# Substitutions in a minibinder against an ankyrin repeat protein

The target is an ankyrin repeat domain-containing protein from Bacteroidota, possibly just one domain of it. Its binding site is mostly helical, with both nonpolar and charged side chains.

Target sequence: MLQYPPKILMAFGETFEDNEKIQNWLLKNGYPELAALSSAIRGSEEAVKWLIANRFPHLAVLDGAIDNDPKAYAWLKKNDMDFLITFAEACNNKLPALKLLAENKLDIFVHLAQKIIKFRDNKTFDYHKIHF

Starting minibinder, 86 residues: MTEEEKKELIKEVRKELVEIYLAAEFPDEFDTKMLRIKKLMDKGNPLWIEESLEFLRGLAEVKKDDPELVKKIKELIDEINRRRGQ

A model of the two together, with the target as the first chain:
């Protein structure tokens, strides 16, 4: 994820803001893997399968780590993907990870993590309201 | 302006601002400015208004040879000024 230009990362973040037009923009501008990652984070199993089938297994695993899957974290560790671990932890609101990103001038990734947290909090709020 | 009107203004401006930002290539300094504006909008900090206007005027100058993009930029500037002047 560090290799993507800031403009592309900003577009990826907008996909969590109820803006389908930006998802299509990513597809049309040569970043289908980020469009798929957004769909995967938002709950699409088809997007996870697409990521694996199209040689982006690290992004499919990142989605799993964002969902707190211990096997996903173990896979990232085994493959020396420390940045993706830090980003997944930031997406789970782990303060040390958020601070590490900010201290390394990776504010765009702090911003992205906060967008994903907000998306998931809205989903968790609805779940708790319905089931309690 | 009520808090609800302010939130709606942020939502509308954010969508148009992102579309303009994605429509062309700009100098790297605009990426940092865009991120700052989005952080201000997320917090509801009213500085987002002047930061957005400065950002849009800068884009219009850099892209002055693209009249359709400049027109879209100026329309958003006018809308922001109109809405804040209410």

All structures and binding outcomes here come from computation, not measurement. Each variant is made from the working design, the best so far, and compared with it.

## Helices 1 and 2 and their connecting loop

What does R14Y do in binder helix 1? It is predicted to be strongly deleterious. Binder R14 lies against target E14 and forms a salt bridge with target E17, despite the like charge of target K115 nearby. With tyrosine, no reliable bound arrangement emerges, perhaps because the two glutamates need a positive partner.

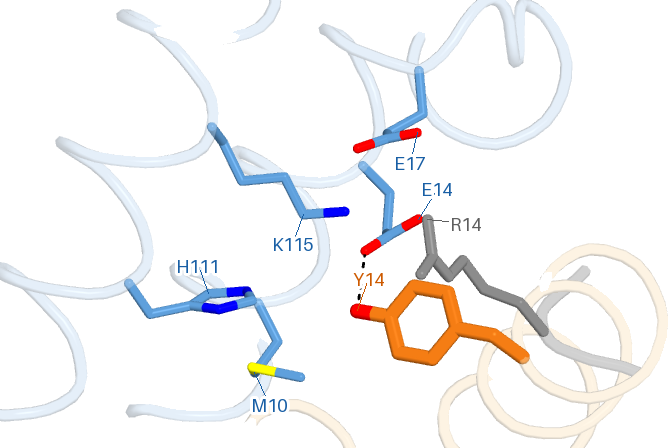
R14Y near target E14, E17 and K115, with the old side chain gray, the new one orange and target residues blue. Throughout, dashed lines are the polar contacts of just the one model drawn; the description keeps to bonds found in a majority of the models.

How does E19W in helix 1 fare together with D31F in helix 2? The pair is predicted to be highly deleterious. Binder E19 pairs with target K21, and binder D31 touches target P6. The variant cannot be placed with confidence, which could reflect the missing salt bridge or the bulk of either ring.

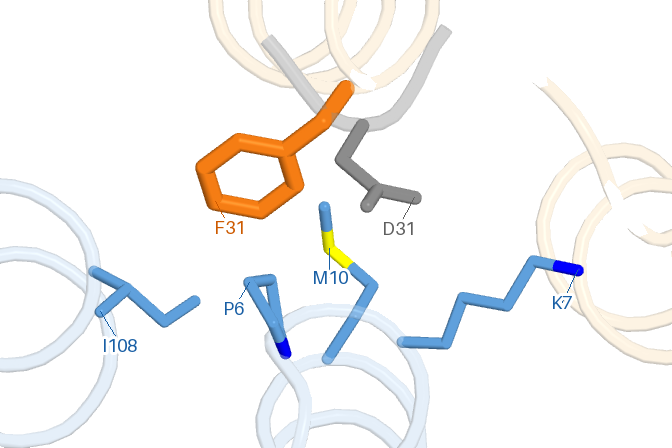
D31F beside target P6, K7, M10 and I108.

What follows from E25L in the binder's loop? A strongly deleterious effect is predicted. Binder E25 only grazes target K7, yet leucine leaves the complex uncertain. A negative charge near that lysine may matter even without close contact.

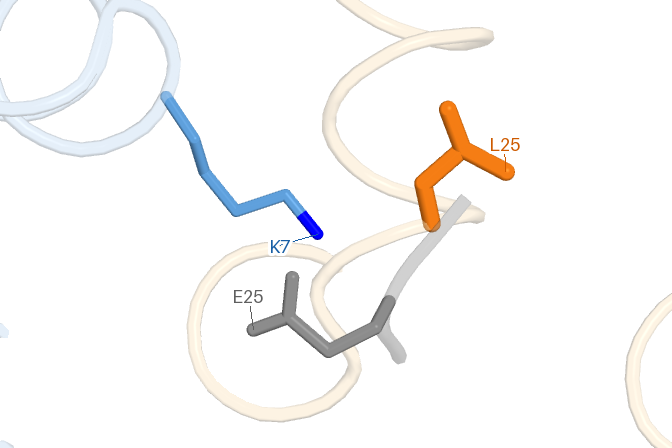
E25L laid onto the earlier design's pose, near target K7.

What about V18R in helix 1? This substitution is predicted to be severely deleterious. Binder V18 nestles against target E14 and I22, whereas the variant finds no convincing fit. Arginine could in principle pair with the glutamate, but it is probably too long and polar for this spot.

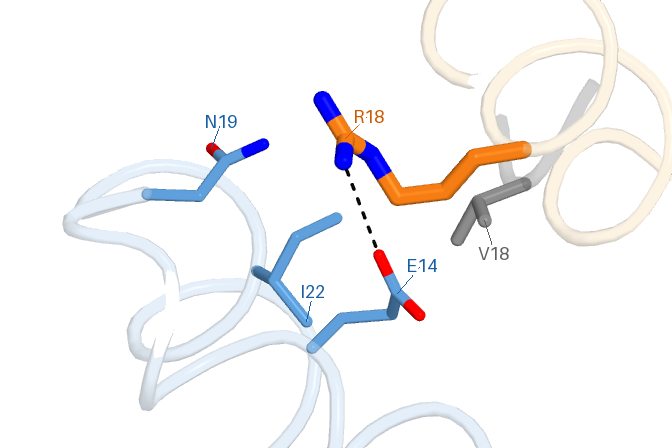
V18R facing target E14, N19 and I22.

How does helix 2 take D42S? The prediction is strongly deleterious. Binder D42 forms a salt bridge with target K115 while sitting near the like-charged target E17. Serine gives no dependable complex, suggesting that the attraction is worth more than the repulsion costs.

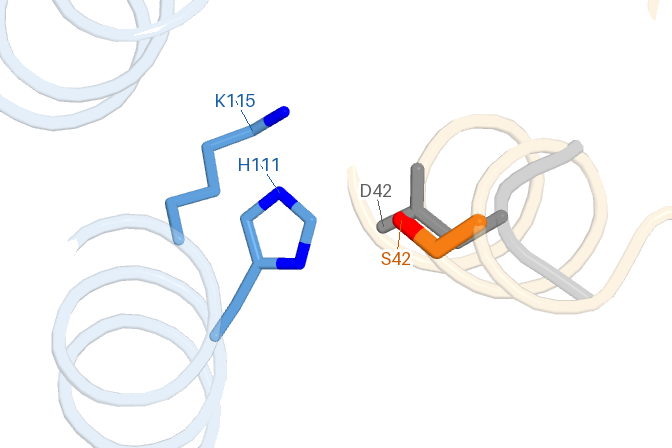
D42S near target H111 and K115.

What happens with E19D in helix 1? It is predicted to be strongly beneficial, and it joins the working design. Both acids form a salt bridge with target K21, so that contact alone does not explain the gain. Aspartate is one methylene shorter and may give up less freedom when it pairs.

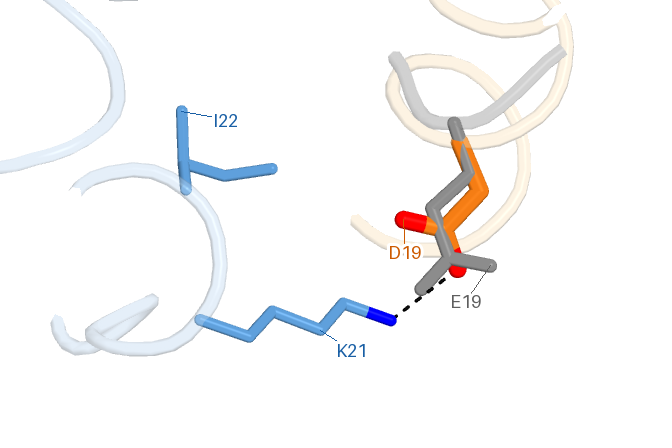
E19D beside target K21 and I22.

## Around the loop and along the helices

How do Y21K and L22K act together at the end of helix 1? They are predicted to be highly deleterious. Binder Y21 rests on target K7 and M10 and has a backbone hydrogen bond with that lysine, while binder L22 fits among target K7, A11, I22 and W25. The variant has no trustworthy placement, plausibly because it brings two positive charges to a largely nonpolar patch beside a lysine.

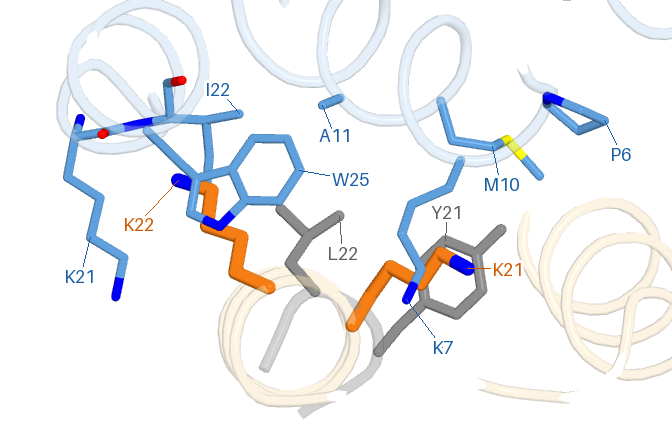
Y21K and L22K laid onto the earlier design's pose, near target K7, M10, A11, I22 and W25.

What comes of A24K in the loop plus K38R in helix 2? The combination is predicted to be strongly deleterious. Binder A24 makes a backbone hydrogen bond to target K7. Binder K38 lies against target M10 and H111 and pairs with target E14. No clear binding mode remains, and either repulsion from target K7 or arginine's broader tip could be responsible.

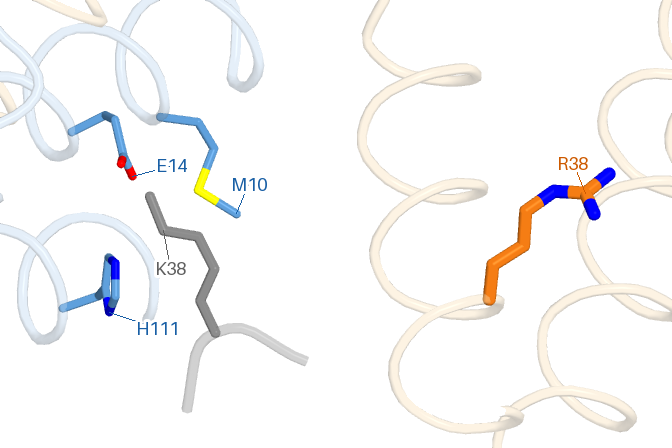
K38R laid onto the earlier design's pose, near target M10, E14 and H111.

And L22F in helix 1 with D31Q in helix 2? A severely deleterious result is predicted. Binder L22 occupies the patch around target A11, I22 and W25, and binder D31 meets target P6, but the variant cannot be reliably positioned. Phenylalanine may be too bulky despite being nonpolar, although the loss of aspartate could also contribute.

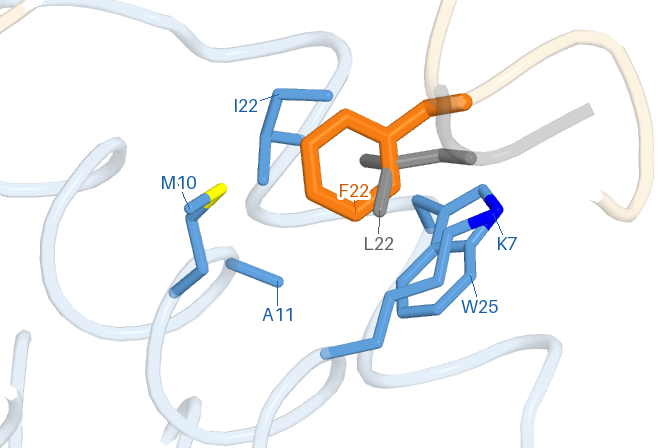
L22F among target K7, M10, A11, I22 and W25.

What does E5Q do near the start of helix 1? It is predicted to be strongly deleterious. Binder E5 has no consistent contact with the target, yet the variant lacks a credible bound structure. The contacts do not explain this result.

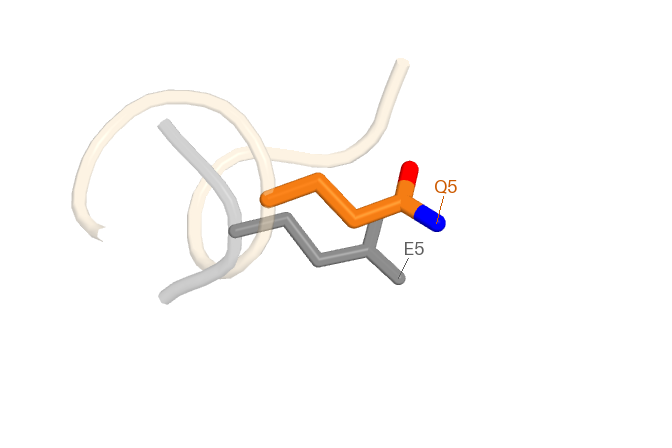
E5Q laid onto the earlier design's pose, with no target residue close enough to draw.

How does the loop respond to E25D? The substitution is predicted to be about neutral, so the working design stays as it is. Where glutamate only brushes target K7, aspartate forms a salt bridge with it. An exposed ion pair may barely repay the cost of displacing water.

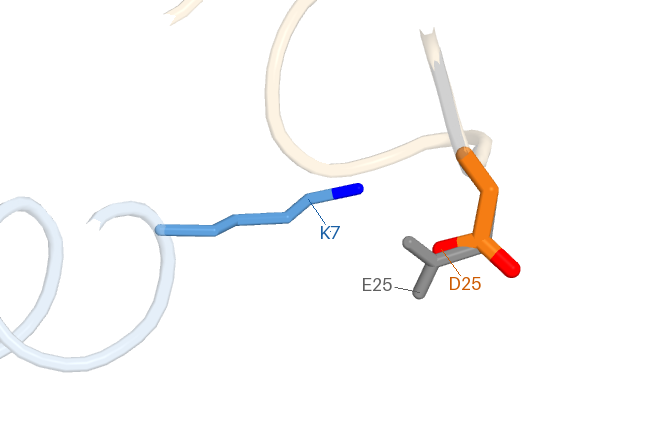
E25D next to target K7.

What is the effect of K39F in helix 2? It is predicted to be roughly neutral and is not kept. Binder K39 hardly reaches target D107, whereas phenylalanine lies against target V110 and H111. The extra packing may be offset by the loss of a well-solvated charge.

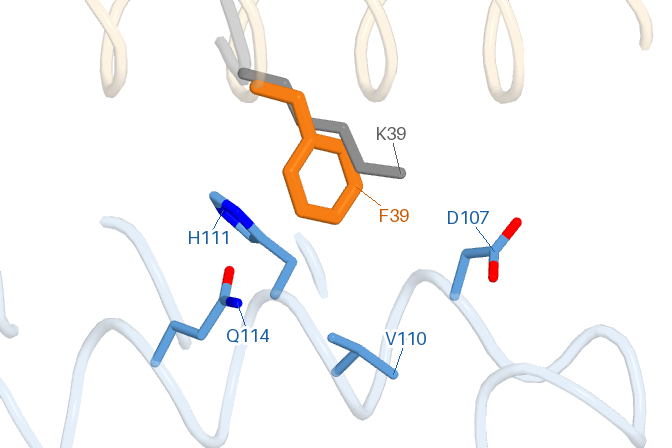
K39F near target D107, V110, H111 and Q114.

## The surfaces around target W25 and M10

How do D19W and L22M fare in helix 1? Together they are predicted to be strongly deleterious. Tryptophan trades the salt bridge with target K21 for packing against target K21, I22 and W25. Methionine keeps leucine's contacts with target K7, A11 and W25 but loses target I22, and binder R14 gains contact with target E14. The new packing apparently cannot replace what is lost, though neither substitution can be blamed alone.

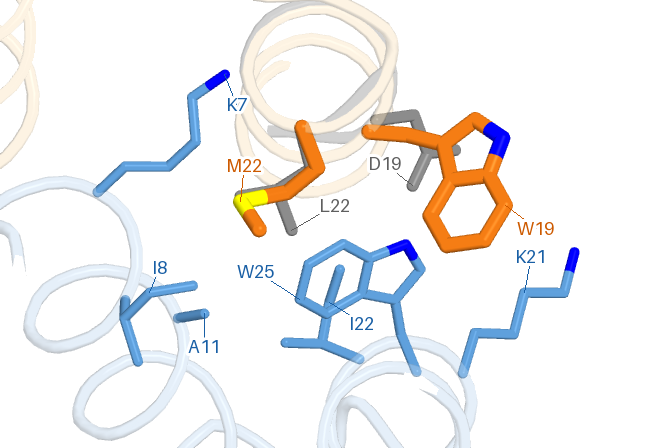
D19W and L22M beside target K7, A11, K21, I22 and W25.

What happens when E25D in the loop accompanies K38L in helix 2? The pair is predicted to be highly beneficial, and both enter the working design. Binder D25 again pairs with target K7. Leucine gives up lysine's salt bridge with target E14 and its contact with target H111, and rests against target M10 and E14. Meanwhile, binder K39 gains contact with target H111.

Since E25D alone is about neutral, K38L probably drives the gain, perhaps in cooperation with it. A compact nonpolar side chain may cover the target's methionine better than a flexible, charged one.

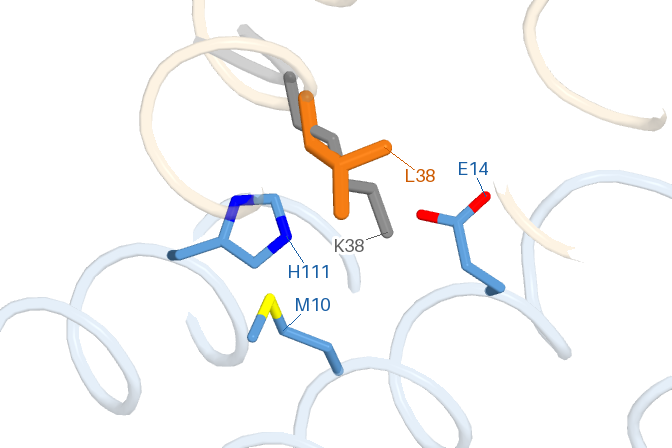
K38L facing target M10, E14 and H111.

What does Y21N do in helix 1? It is predicted to be deleterious. Asparagine retains the backbone hydrogen bond with target K7 but loses the ring's packing against target K7 and M10. Binder L22 also loses contact with target K7, while binder D31 picks up target M10. The small amide likely covers too little of this surface.

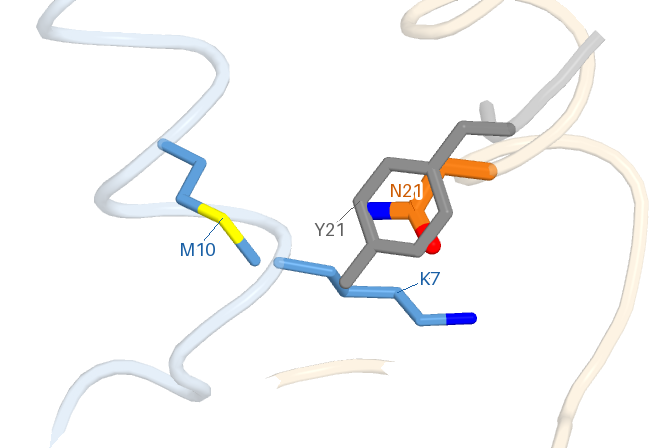
Y21N beside target K7 and M10.

How does L35H fare in helix 2? The prediction is strongly deleterious. Binder L35 spans target M10, D107, I108 and H111, while histidine reaches only the last two. Elsewhere, binder L22 shifts from target A11 to M10, binder D25 loses its bridge to target K7, and binder D31 leaves target P6. A polar ring here seems to unsettle the wider interface.

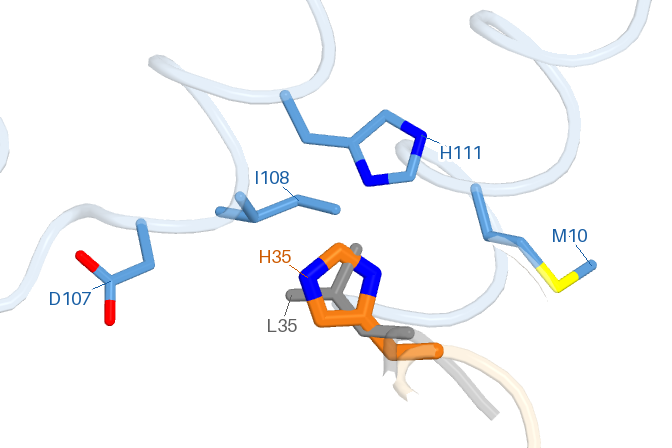
L35H among target M10, D107, I108 and H111.

What results from L35D with L38P in the same helix? This variant is predicted to be severely deleterious. Both binder leucines normally touch target M10, and without them no well-defined complex appears. Aspartate would put a negative charge near target D107, and proline tends to break helices, so either could account for the outcome.

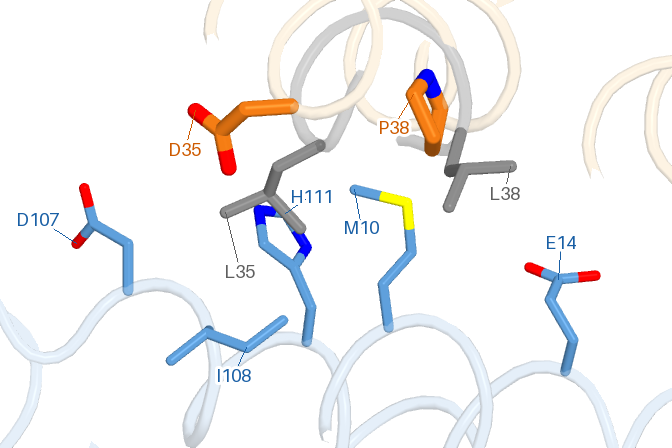
L35D and L38P near target M10, E14, D107, I108 and H111.

## The whole interface

The best design overall carries E19D, E25D and K38L. It is predicted to be far better than the start, and its interface is modelled with confidence.

Final sequence: MTEEEKKELIKEVRKELVDIYLAADFPDEFDTKMLRILKLMDKGNPLWIEESLEFLRGLAEVKKDDPELVKKIKELIDEINRRRGQ

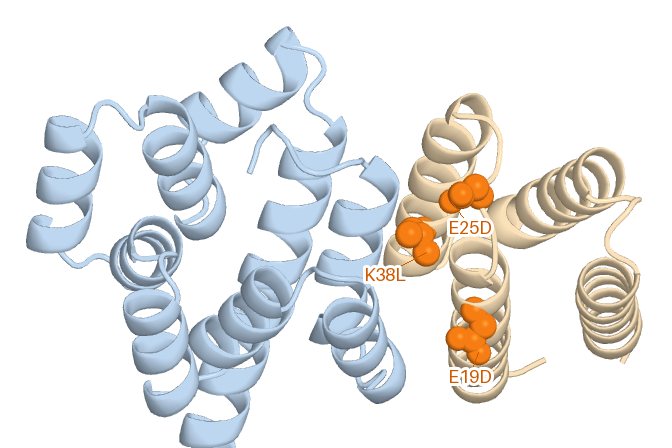
The final complex, with the target pale blue, the binder pale orange and the side chains changed by E19D, E25D and K38L as orange spheres.

The predictions favor a binder with a nonpolar center. Binder Y21, M34, L35 and L38 surround target M10, with an aromatic ring favored at position 21 and leucines at 35 and 38. Binder V18 and L22 cover target I22, and the leucine also reaches target W25.

Around this center, they favor complementary charges: binder R14 with target E14, and binder aspartates at 19, 25 and 42 with target K21, K7 and K115, respectively. Binder Y21 and A24 add backbone hydrogen bonds with target K7.

They argue against removing the charges at binder positions 5, 14, 25 and 42, and against polar or charged replacements at 18, 21 and 35. Large rings at 19, 22 and 31 and proline at 38 also look unfavorable, though these appear only in paired substitutions. An added contact does not by itself bring a predicted gain.